# Minibinder substitutions against uracil-DNA glycosylase

The target is uracil-DNA glycosylase from Roseobacteraceae, and the binder is a 69-residue minibinder.

Target sequence: MTLEDYTNILRNKTGQPVPDFDPDGPLSDAEYLVVLLRPGQRGAGQTNILSPTKNDDQTARNMRELFTDAGWEMDRILFSNICPYPDPAGGNAKPTSEEIRLGTAYLRRLITLLPKLKAVALMGLDAQKAAPELKNLGVKVVCTYHPSPLVKANKSKYETIVPNLAAILERK

Starting binder, the first reference: MELKVSENETIRIEYDPELKVIIIYVKNGKGTTTEFVFPEAALNDPDYLEAMRDLISSIIEDGLEEEKQ

Predicted complex (target, then binder):
């Protein structure tokens, strides 16, 4: 099963516009998986691509800065969301408990498609609800704040993101 | 701090003062260790304290269910 097949299964199960993984990204060769909340209406919801380099929303700009500063190689990162589709009402609503439960179940399946995976970043509390599903992977899991503009306005939280991500690289 | 969940399953919690992170090590029955890394600031954030508690509770519950089998 390819990542394209995975995306199509999600589209069929949800009836929702699930964005593609970046075709110029690492795909199944990913060494890192980053899990955010849900596609934004302007970013991946508009481009239909999960990529901070191909999207121009504020969260995507924050992601580019944070992961570059943390020393993560962008071309080895697969970007995803705990809820795989934009808010169906056209807004910015947080995912429902059902949407998170669905996304958590499918996250387990996604990880089986990433044989080179070394680390996962769960960014924000809703993505972190999936943490128990990762307990048997033998990888490093970073649980940190979401890179949203709202979190950025809180310097004490936002400033912890880069060191926390970088700690993955410093640990043996 | 180390907690045995079952015969071969443990949870260990450490603080790394150089990296300023909290690390939750989860060793499963096959000896595989998964690391969960949280920022030090999470200790002062009630929502992140809850996330760490929920992670630990879920691991303990899974271990207890496995022993019933």
């Amino acid at each position: 099963m390819t990542l394209e097949d995975y995306t199509n299964i999600l589209r069929n199960k949800t009836g929702q516009p699930v964005p593609d993984f970046d075709p110029d990204g690492p795909l199944s060769d990913a060494e890192y998986l980053v899990v955010l909340l849900r596609p934004g209406q302007r970013g991946a919801g508009q481009t239909n691509i999960l990529s901070p380099t191909k999207n121009d929303d504020q969260t995507a700009r924050n992601m580019r800065e944070l992961f570059t500063d943390a020393g993560w190689e962008m071309d080895r990162i697969l970007f995803s969301n705990i809820c795989p589709y934009p808010d169906p009402a056209g807004g910015n609503a947080k995912p429902t408990s059902e949407e998170i439960r669905l996304g958590t179940a499918y996250l387990r399946r996604l990880i089986t498609l990433l044989p080179k995976l070394k680390a996962v970043a769960l960014m924000g509390l809703d993505a972190q609800k999936a943490a128990p599903e990762l307990k048997n992977l033998g990888v490093k899991v970073v649980c940190t704040y979401h890179p949203s503009p709202l979190v950025k306005a809180n310097k004490s939280k936002y400033e912890t993101i880069v060191p926390n991500l970088a700690a993955i690289l410093e640990r043996k | 701090m180390e907690l045995k969940v079952s015969e071969n399953e443990t949870i260990r919690i450490e603080y790394d003062p150089e990296l300023k992170v909290i690390i939750i090590y989860v060793k499963n029955g096959k000896g595989t260790t998964t690391e969960f890394v949280f920022p030090e600031a999470a200790l002062n954030d009630p929502d992140y304290l809850e996330a760490m508690r929920d992670l630990i509770s879920s691991i303990i519950e899974d271990g207890l269910e496995e022993e019933k089998q």

All structures and binding outcomes here are computed by a structure prediction model; none is measured.

## 1. E35R + L55W

This candidate ranks worse than the reference in silico, which stays in place. Binder E35, in strand 4, pairs backbone to backbone with target V139 and V141, lies against K140 and forms a salt bridge with R171. R35 keeps the strand pairing but loses the salt bridge and brings a positive charge close to K140. That repulsion probably contributes. In helix 2, W55 rests on A131 and P132 just as L55 does, so its share of the result is unclear.

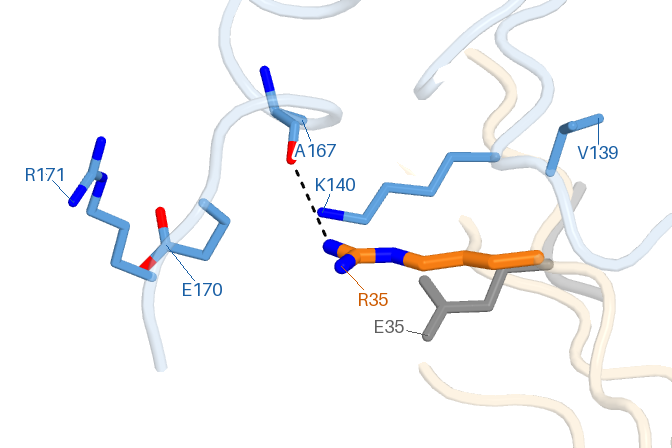
Close-up of E35R, with the old side chain in gray, the new one in orange and target residues V139, K140, A167, E170 and R171 in blue. The close-ups each come from a single predicted structure, whose polar contacts are dashed; the text counts only contacts that most of the models share.

## 2. F36V + D47Q

The pair is predicted to diminish binding severely, and the reference is kept. F36, in strand 4, fills a mostly greasy patch made by target A131, L134, K135 and V141, while D47, in helix 2, leans on L125. With both substitutions the model finds no reliable placement for the binder, so no new contacts can be read. Valine is smaller than phenylalanine and has no ring, which may leave the patch poorly filled, but D47Q changes at the same time.

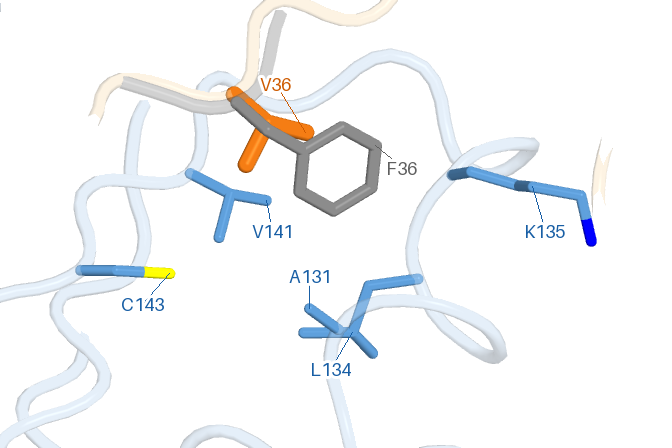
Close-up of F36V, with target residues A131, L134, K135, V141 and C143.

## 3. V26L + F38Y

Predicted binding is about level with the reference, which does not change. L26, in strand 3, reaches target K135 more fully than V26 does, and Y38, in strand 4, stays against C143 as F38 did. Elsewhere, P39 gains contact with Y145, while D45 loses its hydrogen bond to Y145 and F36 loses touch with L134. These gains and losses may roughly cancel.

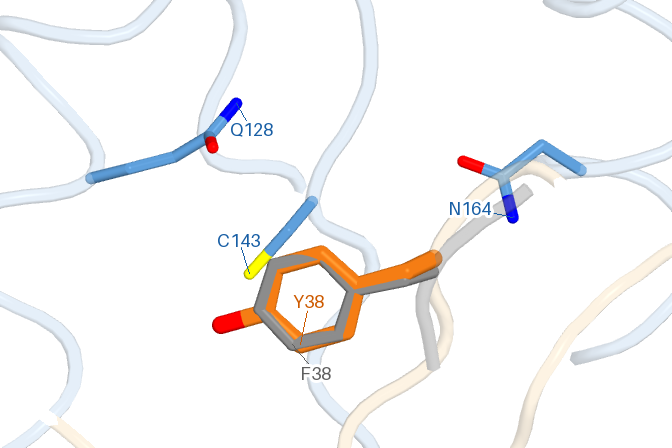
Close-up of F38Y, with target residues Q128, C143 and N164.

## 4. I23L + D45A

This candidate underperforms the reference in silico and is set aside. I23, in strand 3, rests on target R171, and L23 makes no steady contact in its place. D45, in a loop, hydrogen-bonds to Y145, which the short, nonpolar A45 cannot do. Both losses could matter, though the same D45 bond also disappears in candidate 3 without a predicted cost, so it is a weak explanation by itself.

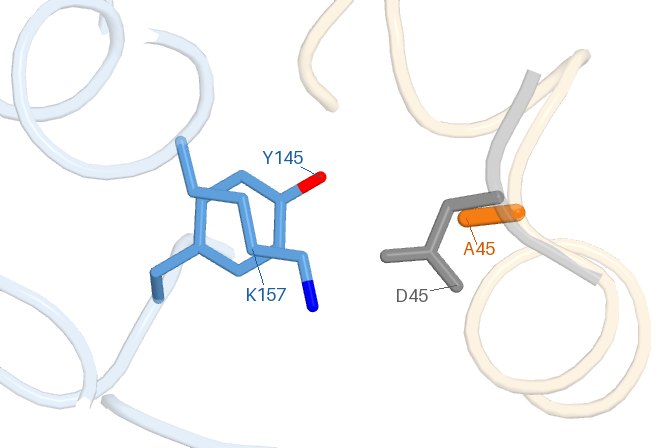
Close-up of D45A, with target residues Y145 and K157.

## 5. T32Q

The modelled interaction gets weaker with this single substitution, so the reference remains. T32 sits in strand 4 at the edge of the interface, only lightly touching target N136, L137 and G138. Q32 is longer and still polar, yet it touches just N136 and G138, equally lightly, and gains no hydrogen bond. So small a shift does not really explain the drop.

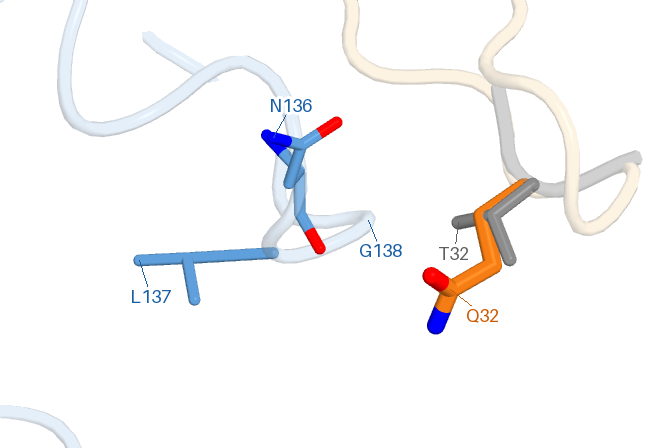
Close-up of T32Q, with target residues N136, L137 and G138.

## 6. F36Y

Swapping one aromatic residue for another is predicted to make little difference, and the reference holds. Y36 keeps its contact with target A131 and V141 and adds hydrogen bonds to the backbone of A131 and K135. It gives up the contact with L134, and nearby T34 loses its hydrogen bond to the backbone of L137. The new polar contacts may offset what is lost.

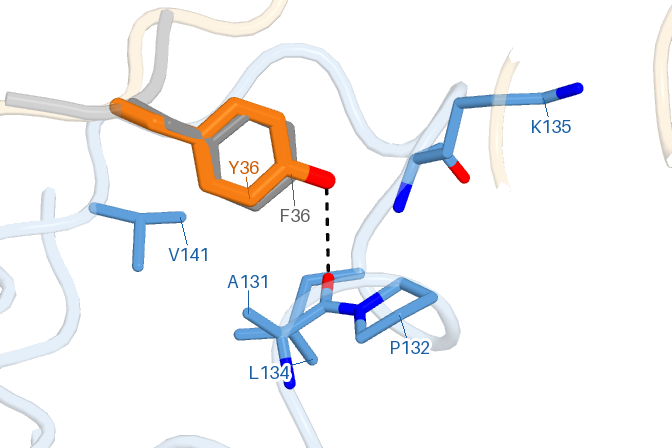
Close-up of F36Y, with target residues A131, P132, L134, K135 and V141.

## 7. F38Y + D62W

The pair is predicted to boost binding, and this candidate becomes the new reference. Y38 stays against target C143, as F38 did. In helix 2, D62 forms a salt bridge with K135; W62 trades that for a broad contact with P132, E133 and K135. E9 now supplies a salt bridge to K135, and V37 reaches I168. The large aromatic surface of W62 may help, but the two substitutions are not separated here.

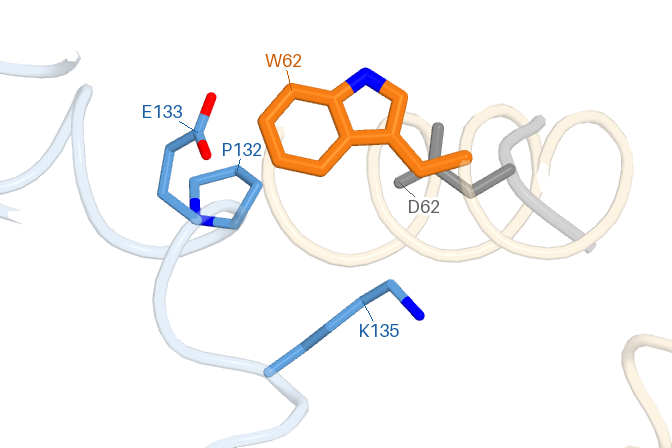
Close-up of D62W, with target residues P132, E133 and K135.

## 8. W62D

Undoing one of the two latest changes leaves the predicted ranking about where it was, so the reference keeps W62. D62 regains its salt bridge with target K135 but loses contact with P132 and E133. The E9 salt bridge to K135 and the V37 contact with I168 go too. Charge and aromatic surface seem to be near-equal ways of meeting K135, so the previous gain cannot be credited to W62 with confidence.

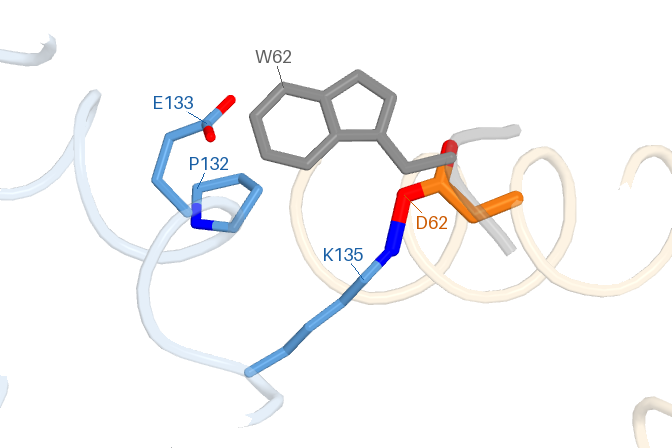
Close-up of W62D, with target residues P132, E133 and K135.

## 9. D16K

Reversing this charge is expected to help, and the candidate becomes the reference. The result is surprising: D16, in strand 2, forms a salt bridge with target R171, whereas K16 has no steady contact with the target. Other contacts shift, with V21 meeting A167, P39 meeting Y145 and the backbone of V37 hydrogen-bonding to N164, while L19 leaves A167 and F36 leaves L134. The contacts do not clearly explain the improvement.

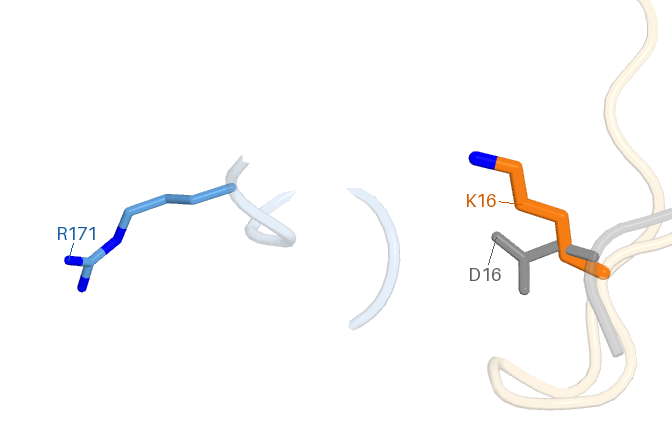
Close-up of D16K, with target residue R171.

## 10. E9Q + Y48I

In silico, this candidate and the reference come out about even, and the reference stays. E9, in strand 2, has a salt bridge with target K135 that the uncharged Q9 cannot form. Y48, in helix 2, touches L125, Q128, T144 and Y145 and hydrogen-bonds to Q128 and to the backbone of T144; I48 keeps only the contact with Y145. F36 regains L134, which may compensate in part, but the contacts alone would suggest a larger loss.

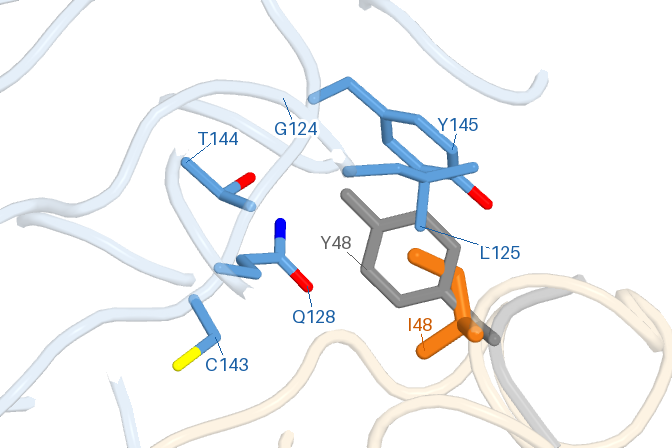
Close-up of Y48I, with target residues G124, L125, Q128, C143, T144 and Y145.

## 11. V21A + V26Q

This candidate outperforms the reference in silico and replaces it. Both positions are in strand 3. V21 lies against target N164 and A167, and the smaller A21 only grazes N164, while neighboring L19 gains a backbone hydrogen bond to N164 and contact with A167. V26 hardly meets K135; Q26 instead hydrogen-bonds to both the side chain and the backbone of N136. A polar amide facing polar N136 is a plausible source of the gain, though V21A is not ruled out.

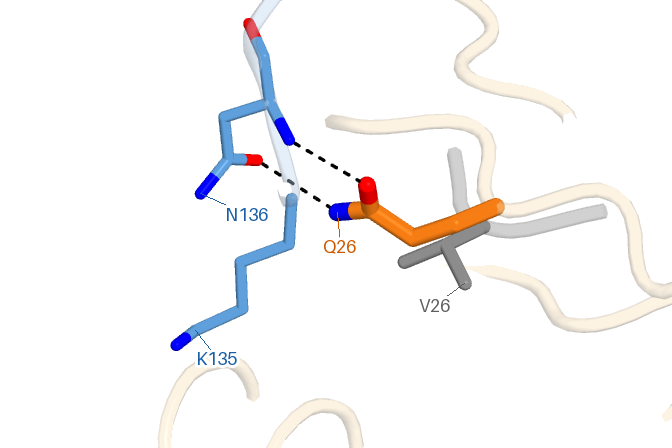
Close-up of V26Q, with target residues K135 and N136.

## 12. A41D + Y48W

Predicted binding is essentially unchanged, and the reference stands. D41, in helix 1, gains a hydrogen bond to target Y145, which A41 only brushes. W48 spreads over L125, Q128, C143, T144 and Y145 but gives up the hydrogen bonds Y48 makes to Q128 and to the backbone of T144. Y38 picks up a hydrogen bond to Q128. Wider aromatic contact may make up for the lost polar ones.

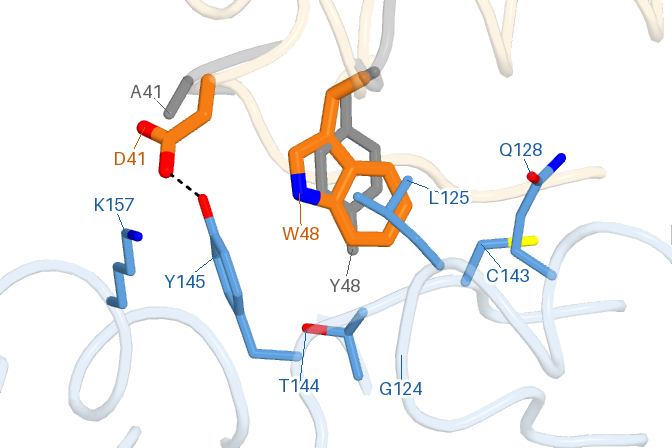
Close-up of Y48W and A41D, with target residues G124, L125, Q128, C143, T144, Y145 and K157.

## 13. T34Y + P39L

The modelled interaction becomes far weaker, and the reference is retained. T34, in strand 4, hydrogen-bonds to the backbone of target N136, L137 and G138, and P39, at the other end of the strand, rests on Y145. The model no longer places the changed binder with any certainty. Tyrosine is much bulkier than threonine and may not fit where T34 does, but P39L could share the blame.

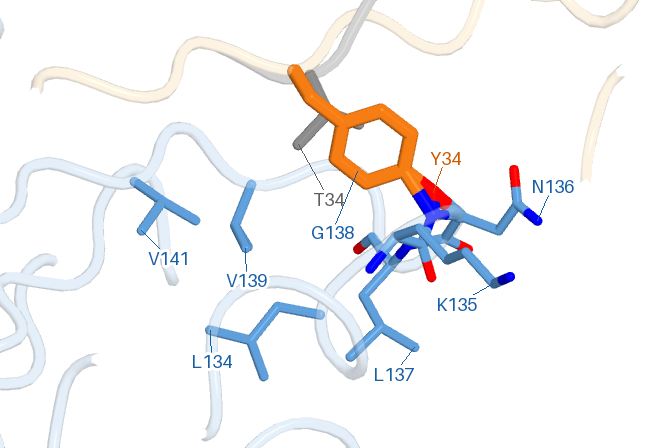
Close-up of T34Y, with target residues L134, K135, N136, L137, G138, V139 and V141.

## 14. N28L + F36V

The candidate ranks far worse, leaving the reference as it is. N28, in strand 3, hydrogen-bonds to target N136, which leucine's nonpolar side chain cannot do. F36 again covers A131, L134, K135 and V141, and V36 offers less bulk and no ring. No dependable pose results. F36V has now appeared in two steep predicted losses with different partners, which makes it a suspect without isolating it.

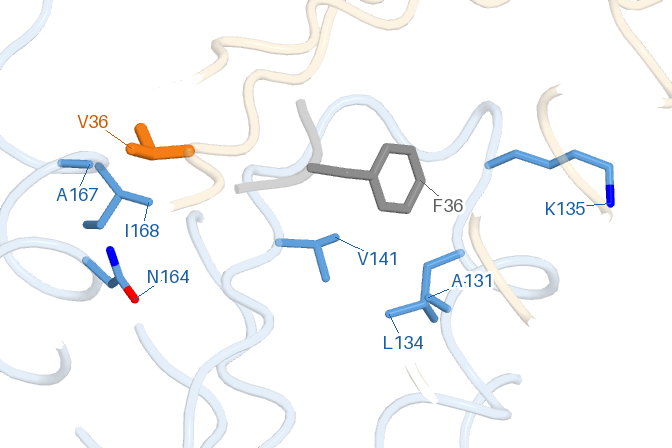
Close-up of F36V, the variant laid onto the earlier design's pose, with target residues A131, L134, K135, V141, N164, A167 and I168.

## 15. N28D + E35Y

This pair is expected to hurt binding, and the reference is unchanged. D28 only brushes target N136, without the hydrogen bond N28 makes. Y35 preserves the backbone pairing with V139 and V141 and the contact with K140, but not the negative charge beside that lysine. Losing this charge is a likely factor, as it could be with E35R, though N28D may contribute.

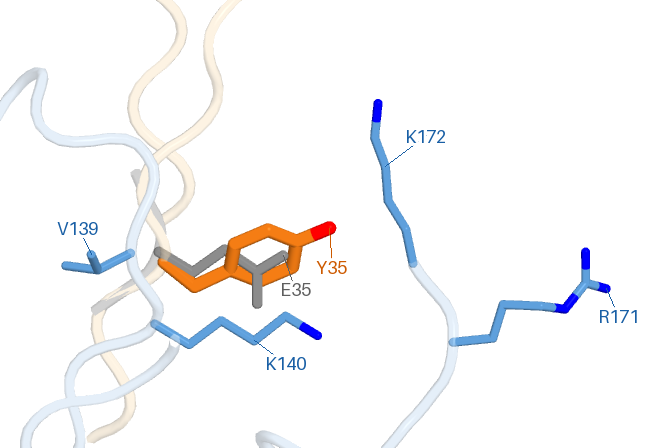
Close-up of E35Y, with target residues V139, K140, R171 and K172.

## 16. F36Q + V37P

Predicted binding falls sharply, so the reference stays. F36 occupies the patch of target A131, L134, K135 and V141, which polar Q36 suits poorly. V37 pairs backbone to backbone with V141 and C143 and touches V142, N164 and A167. Proline lacks the backbone NH that strand pairing uses, so V37P probably disrupts it. The model gives no trustworthy placement, and the two effects cannot be separated.

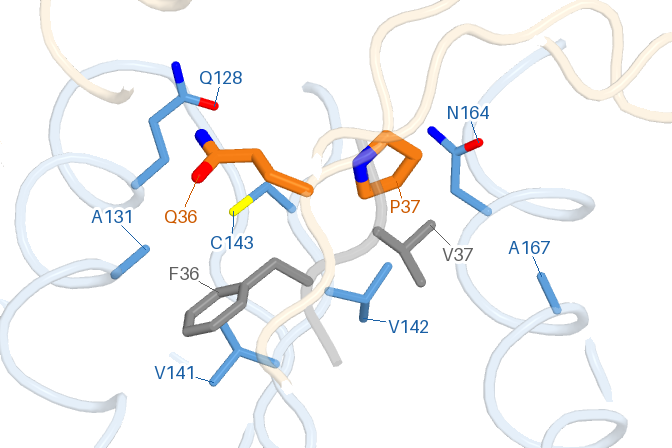
Close-up of V37P and F36Q, with target residues Q128, A131, V141, V142, C143, N164 and A167.

## 17. T33I

The substitution is predicted to have almost no effect, and the reference is kept. T33, in strand 4, has only light contact with target G138 and V139, and I33 has the same. With so little contact at stake, the exchange of a polar side chain for a greasy one probably matters little to the target.

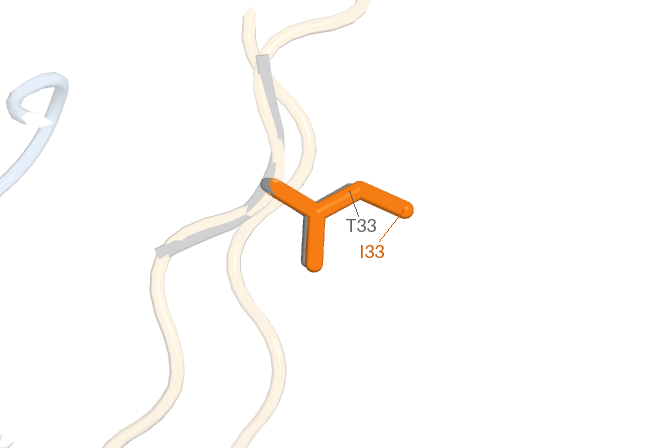
Close-up of T33I, where no target residue is close enough to be drawn.

## The final design

The best design overall is candidate 11. It carries F38Y, D62W, D16K, V21A and V26Q, and is predicted to bind far better than the starting design.

Final binder: MELKVSENETIRIEYKPELKAIIIYQKNGKGTTTEFVYPEAALNDPDYLEAMRDLISSIIEWGLEEEKQ

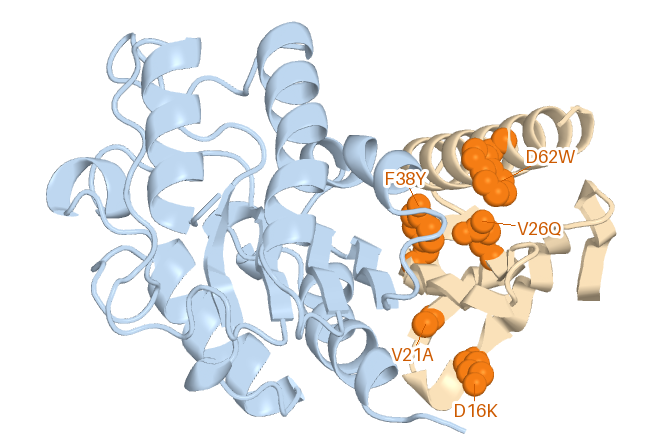
The whole final complex, with the target in pale blue, the binder in pale orange and the side chains that differ from the start as orange spheres.

## What this target wants from a binder

The predictions favor a binder whose strand 4 pairs with the target strand running through V139, V141 and C143. Position 36 carries the greasy center of that contact and calls for an aromatic ring: phenylalanine and tyrosine rank alike, while every candidate with valine or glutamine there collapses, always alongside a second substitution. Position 35 favors a negative charge near K140, since arginine and tyrosine both appear in weaker candidates. Position 34 seems to want a small polar residue that reaches the backbone of N136 to G138. Proline at 37 is best avoided.

Around N136, polar side chains look useful: N28 bonds to it in the final model, and so does Q26. Near K135, position 62 accepts either an acid or a tryptophan. Position 48 is more forgiving than its many contacts suggest, as isoleucine and tryptophan both hold level in paired tests. Position 33 tolerates a greasy residue, but T32 is better left alone.

Two cautions remain. D16K is favored even though it removes a salt bridge, so counting contacts is not a reliable guide to rank. And because many substitutions were paired, the separate roles of L55W, D47Q, P39L and V21A are still open.